Q: The target is a thioesterase from Actinomycetes: MTIDEVSSVSLRVMPTDLDVYNHMNNGVFLTLMDLGRYDQGLRTGIWQIWNKKGWYPIVVNSTISYRKSLEPWQKFDLETKVVGWDDIAVYIEQRFVRNGEIYAKAIMRGRFLKRSWGTLTPQEVMDGSGGWPGDRPELPKWIARWAKDTALPKGKEPAPSTWD

The starting minibinder is: SKFVPADFGTSSGADSNYIRKESDDVLVLAFVFKMEDGKVKVYLIRYNEDTREAVLTSKTFKNEEEAKAFLDS

The two are predicted to dock like this:
């Protein structure tokens, strides 16, 4: 598949005999979304390219909206789509879908690092990964505002904990 | 064969992650979380690459040594 397509994984959460949950907790949603992005990387072939180059992604911010509970044993689809990028980060939308209905939706803000040292821009990654098919998507304005309004100082900068 | 460390960018905050290829079409992903009481929770995702179907289960171990023994087995 190409990187501009929506990927989908069919999922089911099964409790163990010792662990019974009424519905999925937030950690399970996050863990399943990690699989969704991993699957997208498998289907597009980007993991082989990035491993050879010594590149890896990190998730630096996310926003998640939970609409309906997902119960153990329920079957649902996890959809994953790259919705755009700016000069610094890539943005990936993920949706938990059952019977055509969104149960949860997230935006993941990702950055790229080199194992050797340093950061990469999304454009550098795209250029080294075979490029984006067709026109660059327009990043939705609310995502750009969200990224700006929720940004924290970089790790080398002061980030004092104050309430005023 | 064996679980090997994996680096694919996680939102979950797992302390470590691993992948094991069980067969030509089946991968197992392990997400390891150290808990405050010293227990270790491991989420296991068995993923079939051909059918695109995944099943998540979990195991809780009383310490890191037992979790490591499980991952090494």
């Amino acid at each position: 598949m190409t990187i501009d397509e929506v990927s989908s994984v069919s999922l089911r959460v099964m409790p163990t005999d010792l662990d019974v949950y009424n519905h999925m907790n937030n950690g399970v949603f996050l863990t399943l979304m990690d699989l969704g992005r991993y699957d997208q990387g498998l289907r597009t072939g980007i993991w082989q390219i990035w491993n050879k180059k010594g590149w890896y992604p990190i998730v630096v911010n996310s926003t998640i909206s939970y609409r309906k509970s997902l119960e153990p044993w329920q079957k649902f689809d996890l959809e994953t789509k790259v919705v755009g990028w700016d000069d610094i980060a890539v943005y990936i939308e993920q949706r938990f879908v059952r019977n055509g209905e969104i149960y949860a939706k997230a935006i993941m803000r990702g950055r790229f690092l080199k194992r050797s040292w340093g950061t990469l821009t999304p454009q550098e990654v795209m250029d080294g990964s075979g490029g984006w098919p067709g026109d660059r998507p327009e990043l939705p304005k609310w995502i750009a505002r969200w990224a700006k309004d929720t940004a924290l100082p970089k790790g080398k900068e002061p980030a004092p904990s104050t309430w005023d | 064969s064996k679980f090997v460390p994996a680096d694919f960018g996680t939102s979950s905050g797992a302390d470590s992650n691993y992948i094991r290829k069980e067969s030509d079409d089946v991968l197992v992903l392990a997400f390891v979380f150290k808990m405050e009481d010293g227990k270790v929770k491991v989420y296991l995702i068995r993923y079939n690459e051909d059918t695109r179907e995944a099943v998540l289960t979990s195991k809780t171990f009383k310490n890191e040594e037992e979790a490591k023994a499980f991952l090494d087995s």

A: Every structure and outcome here is a computed prediction, not a laboratory measurement.

Q: Binder Phe31 rests against target Thr31 and Asp34, while binder Leu56 meets target Val13, Val28 and Leu32. Is F31W+L56M predicted to impair binding?

A: No, predicted binding improves, and this becomes the running best. Trp31 adds a hydrogen bond to target Asp34, and Met56 also reaches target Thr31. Either the indole's donor or methionine's flexible reach could explain the gain.

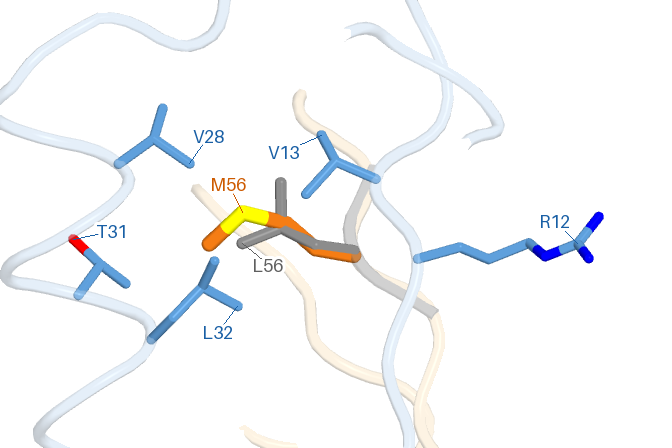
L56M beside target Val13, Val28, Thr31 and Leu32, with the old side chain gray, the new one orange and target residues blue. Each close-up shows one of several predicted models, with close polar atoms joined by dashes; only those that persist from model to model count as bonds in the text.

Q: Binder Trp31 bonds to target Asp34, and binder Ile45 touches target Leu35. Is modelled binding lower or higher after W31R+I45N?

A: Much lower. Arg31 forms a salt bridge with target Asp34 and Asn45 stays against target Leu35, but two polar replacements probably strip the binder's sheet of useful hydrophobic surface.

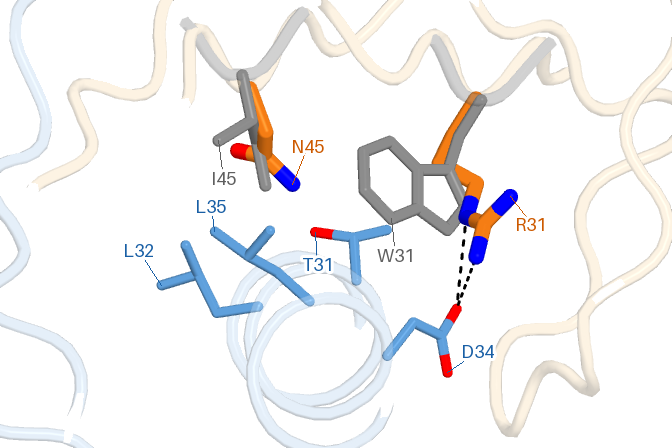
W31R+I45N with target Thr31, Asp34 and Leu35.

Q: The backbone of binder Gly9 bonds to target Arg37, while binder Phe33 grazes target Thr31. Does G9S+F33L improve predicted binding?

A: No, it makes it worse. Ser9 loses that bond, and Leu33 only brushes target Asn25. The loop may prefer glycine's flexibility, though the two changes cannot be separated.

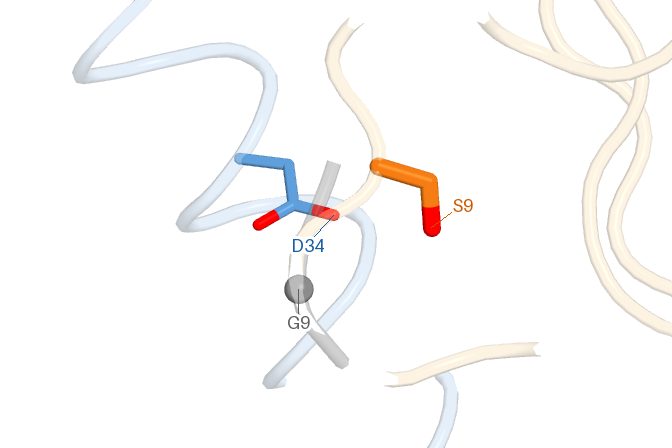
G9S near target Asp34, with the old binder laid onto the new pose.

Q: Thr10, in the same binder loop, hydrogen-bonds to target Asp34. How should T10S rank against the running best?

A: Above it in predicted binding, so it is carried forward. Serine keeps the bond, and binder Ser11 gains one to target Arg37, although binder Asp7 loses its salt bridge to target Arg115. Removing the methyl group may let the loop settle better.

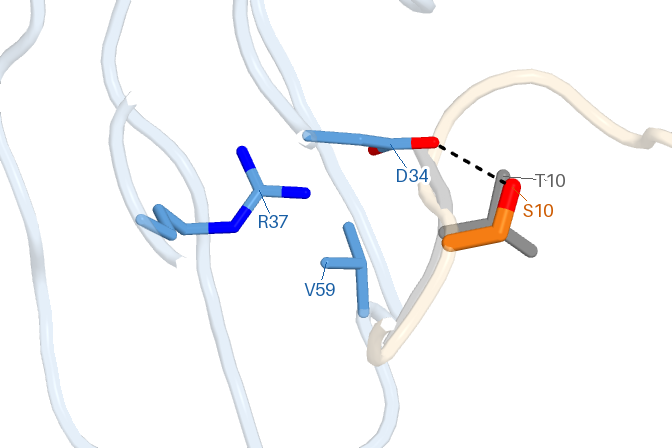
T10S with target Asp34, Arg37 and Val59.

Q: Binder Ser11 hydrogen-bonds to target Leu30, Asp34 and Arg37, and binder Ser12 to Asp34 too. What is predicted for complex formation with S11N+S12A?

A: It is essentially unaffected, and the running best stays. The side-chain bonds disappear, but Asn11 retains the backbone bond to target Asp34, and Ala12 lies against target Leu30 and Thr31. These hydroxyls seem dispensable.

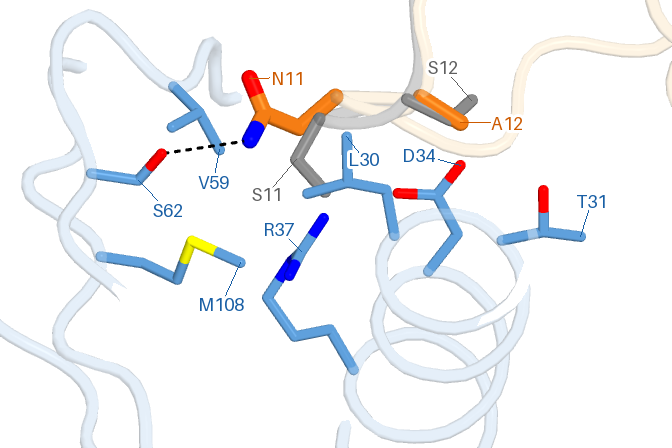
S11N+S12A with target Leu30, Thr31, Asp34 and Arg37.

Q: Binder Ile45 touches target Leu35, and binder Thr57 meets target Met14 and Thr16; the binder's Phe33 and Glu53 make only glancing contact. Should F33L+I45V+E53K+T57R go into affinity maturation?

A: No; it is predicted to undermine binding. Val45 still meets target Leu35, Arg57 keeps only target Met14, and Leu33 and Lys53 offer little contact. Smaller hydrophobic side chains may fit more loosely, but no single change can be blamed.

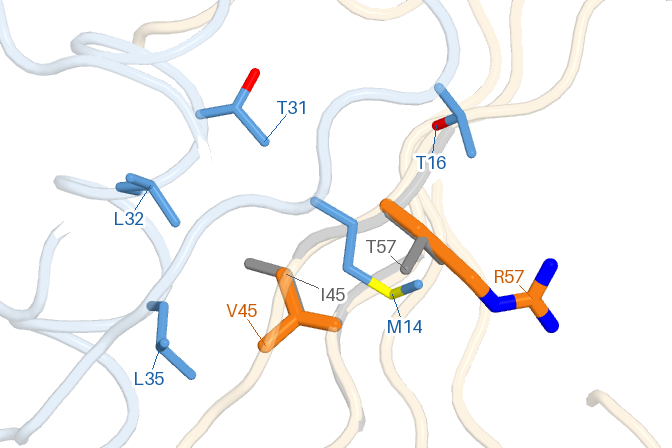
I45V+T57R with target Met14, Thr16 and Leu35.

Q: Binder Ser11 bonds to target Asp34 and Arg37, and binder Met56 lies against target Val13, Thr31 and Leu32. Is S11D+M56L expected to impair binding?

A: Yes, predicted binding is impaired. Asp11 loses serine's side-chain bonds, and Leu56 no longer reaches target Thr31. Since asparagine is tolerated at binder position 11, plausible causes are the negative charge beside target Asp34, leucine's shorter reach, or both.

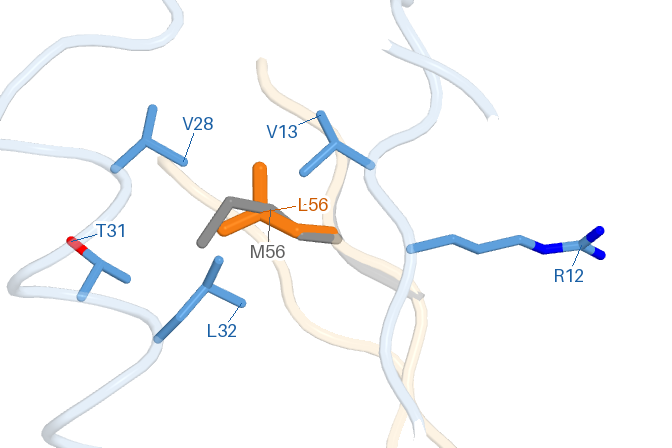
M56L with target Val13, Thr31 and Leu32.

Q: Binder Arg52 forms a salt bridge with target Asp39. The binder's Trp31, Ile45 and Glu53 meet target Asp34, Leu35 and, faintly, Ser10, respectively. Is modelled binding lower or higher after W31Y+I45V+R52W+E53Q?

A: Lower. Tyr31, Val45 and Gln53 keep similar contacts, while Trp52 gives up the salt bridge and a bond to target Ser8. Losing those polar partners may matter, though I45V, shared with another weaker prediction, could also contribute.

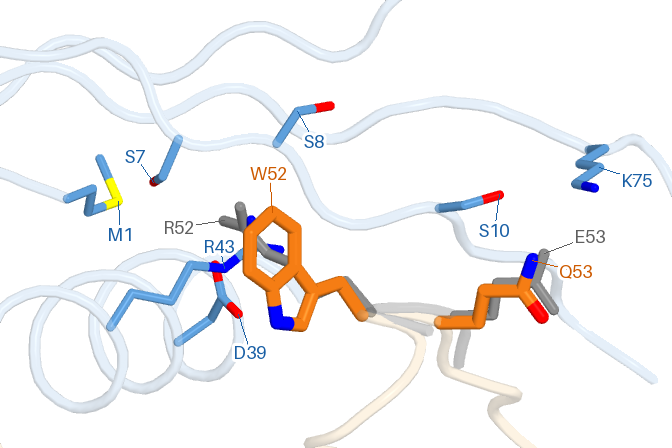
R52W+E53Q with target Ser8, Ser10, Asp39 and Arg43.

Q: Ala54 and Met56, on the binder's fourth strand, pair backbone to backbone with target Ser10, Arg12 and Met14. Does A54W+M56T improve predicted binding?

A: No, it makes it far worse. Trp54 reaches target Leu35, Tyr38, Asp39 and Leu42, but Thr56 hardly engages, and both positions lose their backbone bonds. The bulky ring may pry the paired strands apart, with threonine too short to replace methionine.

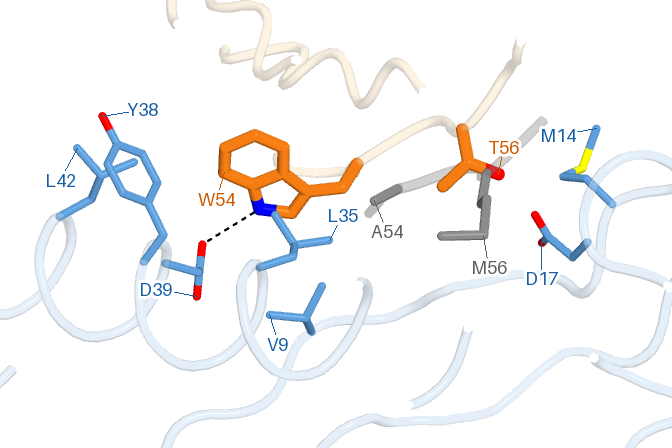
A54W+M56T with target Met14, Leu35, Tyr38, Asp39 and Leu42.

Q: Binder Arg52 contacts target Ser10, Asp39 and Arg43, and binder Ala54 nestles against target Leu11. Where should R52S+A54Y rank?

A: Below the running best in predicted binding. Tyr54 keeps the strand pairing and bonds to target Asp39, but Ser52 nearly lets go. The binder shifts and its loop at positions 9–11 loses bonds, perhaps the price of accommodating the ring.

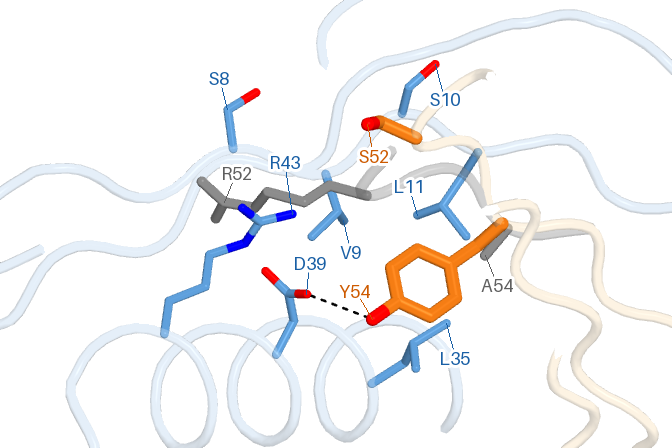
R52S+A54Y with target Ser10, Leu11, Asp39 and Arg43.

Q: Binder Asp50 skims target Arg43, just before binder Arg52 pairs with target Ser10. What is predicted for complex formation with D50P+R52N?

A: It is strongly disfavored. Pro50 has no lasting contact, and Asn52 bonds to target Arg43 but loses the strand pairing and salt bridge as the binder shifts. Proline may distort the turn into the strand, or asparagine may anchor it poorly.

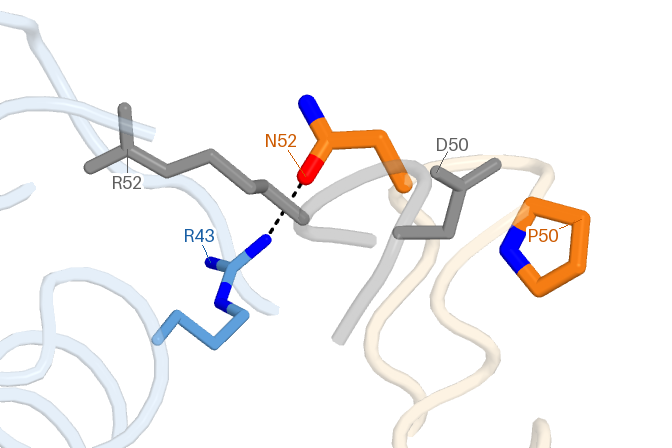
D50P+R52N near target Arg43, with the old binder laid onto the new pose.

Q: Binder Ser12 touches target Leu30 and Thr31 and bonds to Asp34. Should S12A alone go into affinity maturation?

A: Optional; predicted binding seems unaffected, so the running best stays. Ala12 keeps the packing without the bond, probably at little cost because target Asp34 has other partners.

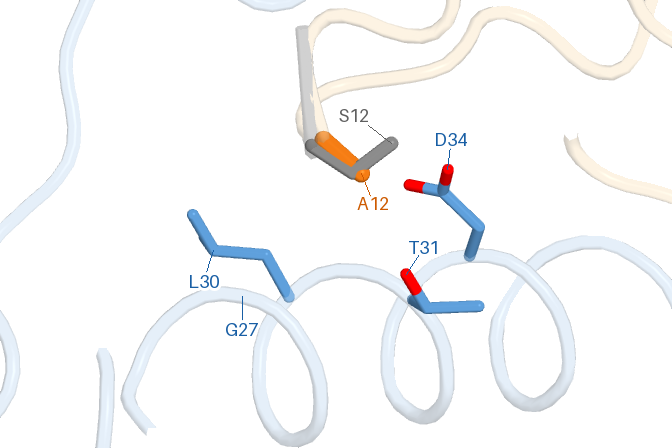
S12A with target Leu30, Thr31 and Asp34.

Q: The side chains of binder Ser12 and Arg52 engage target Asp34 and Asp39, and the backbones of binder Glu49 and Ser58 bond to target Arg43 and Thr16. Is S12A+E49K+R52H+S58T predicted to impair binding?

A: No, predicted binding improves, and all four changes enter the running best. His52 keeps the strand pairing and hydrogen-bonds to both target Asp39 and Arg43. Lys49 meets target Leu42, Ala12 keeps target Leu30, and Thr58 only grazes target Thr16. Relieving repulsion between binder Arg52 and target Arg43 may help, but no variant isolates that change.

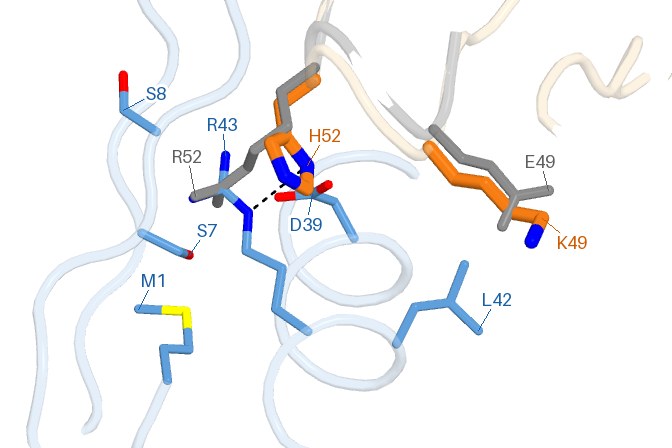
E49K+R52H with target Asp39, Leu42 and Arg43.

Q: Binder Ala54 sits against target Leu11, and binder Thr57 against target Met14. Is modelled binding lower or higher after A54M+T57Y?

A: Much lower. Yet the strand pairing survives, Met54 adds target Leu32 and Leu35, and Tyr57 adds target Thr16. The contacts do not explain the drop; crowding at binder position 54 is one possibility.

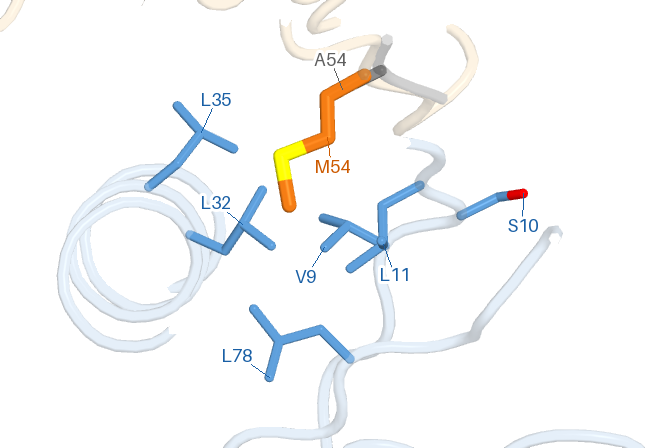
A54M with target Leu11, Leu32 and Leu35.

Q: Binder Ser11 offers its hydroxyl to target Asp34 and Arg37. Does S11N improve predicted binding?

A: No, it is roughly neutral and is not kept. Asn11 loses those bonds but preserves the backbone bond to target Asp34 and contact with target Val59, which appear sufficient.

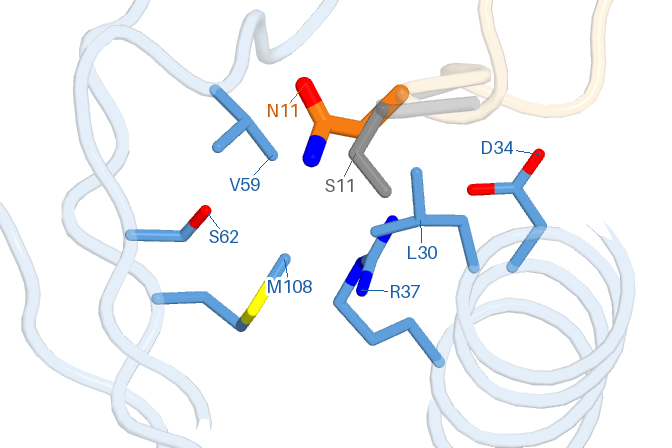
S11N with target Asp34, Arg37 and Val59.

Q: Binder Gly9 skims the target, binder Ala12 and Val55 touch target Leu30 and Met14, and binder Met56 pairs with target Arg12 and Met14. How should G9L+A12K+V55F+M56Y rank?

A: Far below the running best in predicted binding. Leu9 finds target Tyr38 and Phe55 adds target Arg12, but Lys12 has no stable partner and Tyr56 loses the backbone pairing. Disrupting that pairing is a likely cost, though any of the changes could contribute.

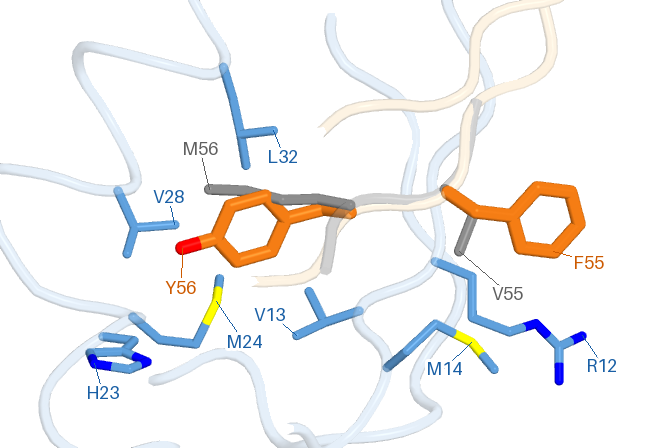
V55F+M56Y with target Arg12, Val13, Met14, Val28 and Leu32.

Q: Binder Ala54 pairs with target Ser10 and Arg12 and touches Leu11. What is predicted for complex formation with A54S?

A: It is strongly disfavored. Ser54 bonds to target Asp39 and Arg43, abandoning target Leu11 and Arg12 as the binder shifts. The hydroxyl seems to draw the strand toward polar partners, so small size alone is not enough.

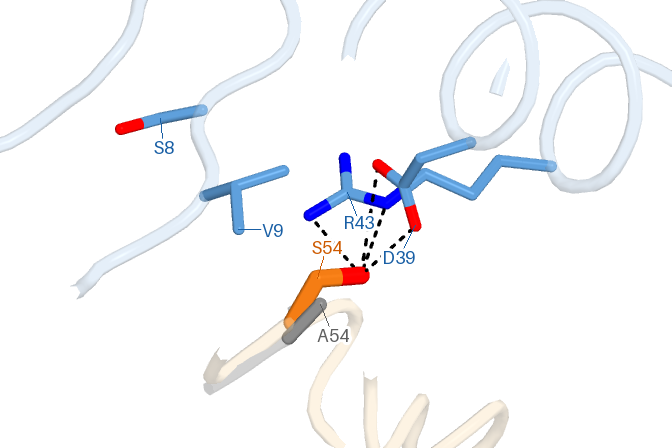
A54S near target Val9, Asp39 and Arg43, with the old binder laid onto the new pose.

Q: Binder Ala12 touches target Leu30, and binder Tyr43 covers target Val28 and Thr31. Should A12S+Y43N go into affinity maturation?

A: Optional; predicted binding is about the same, and neither change is kept. Ser12 regains its bond to target Asp34, while Asn43 bonds to target Thr31, perhaps offsetting the lost ring.

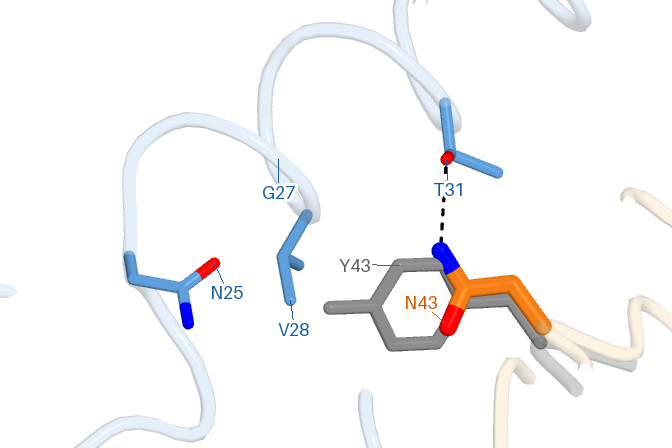
Y43N with target Asn25, Val28 and Thr31.

Q: Binder Ala54 still lies against target Leu11 within the paired strands. Is A54D expected to impair binding?

A: Yes, predicted binding is severely impaired. The binder cannot be placed reliably, so new contacts are unknown. Burying a carboxylate among hydrophobic residues near target Asp39 would probably be costly.

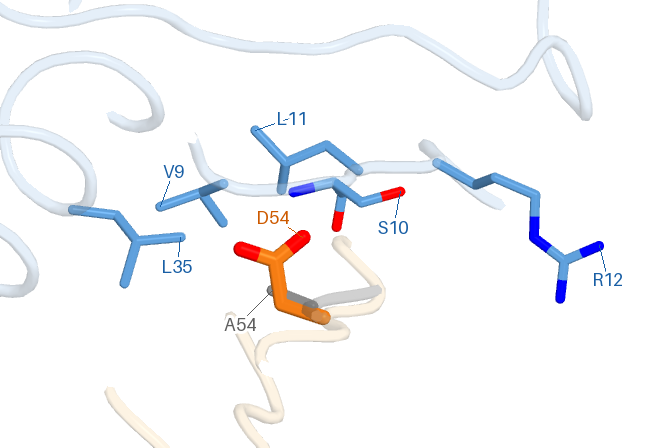
A54D near target Val9, Leu11 and Leu35, with the variant laid onto the earlier design's pose.

Q: Which design is best overall?

A: The one carrying T10S+S12A+F31W+E49K+R52H+L56M+S58T. It is predicted to bind far better than the start, with a confidently modelled interface: SKFVPADFGSSAGADSNYIRKESDDVLVLAWVFKMEDGKVKVYLIRYNKDTHEAVMTTKTFKNEEEAKAFLDS

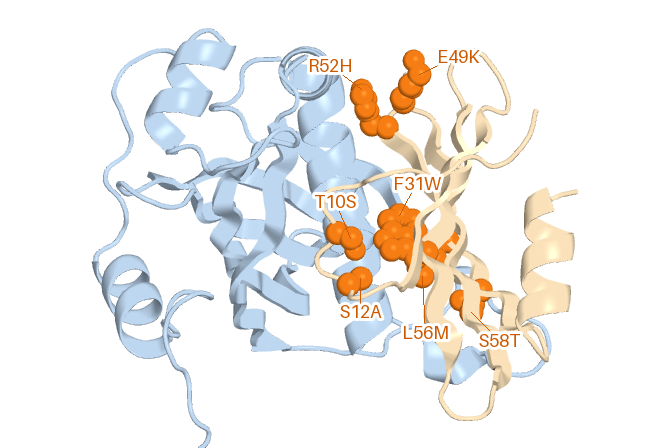
The final complex, with the target pale blue, the binder pale orange and side chains that differ from the start as orange spheres.

Q: What does this target want from a binder?

A: The predictions favor a strand whose positions 52, 54 and 56 pair with the backbone of target Ser10, Arg12 and Met14. Binder position 54 does best as alanine, small and nonpolar. In the best combination, binder His52 links target Asp39 and Arg43, and flexible binder Met56 fills the patch around target Val13, Val28 and Leu32.

Against the target helix, they favor a largely hydrophobic sheet with well-placed donors: binder Leu29 and Ile45 cover target Tyr38 and Leu35, while binder Trp31 and Tyr47 bond to target Asp34 and Asp39. The binder's loop prefers serine to threonine at position 10 and tolerates modest neutral swaps at 11 and 12.

They disfavor bulky, polar or charged side chains at binder position 54, making positions 31 and 45 polar together, and above all gaining side-chain contacts at the expense of the strand pairing.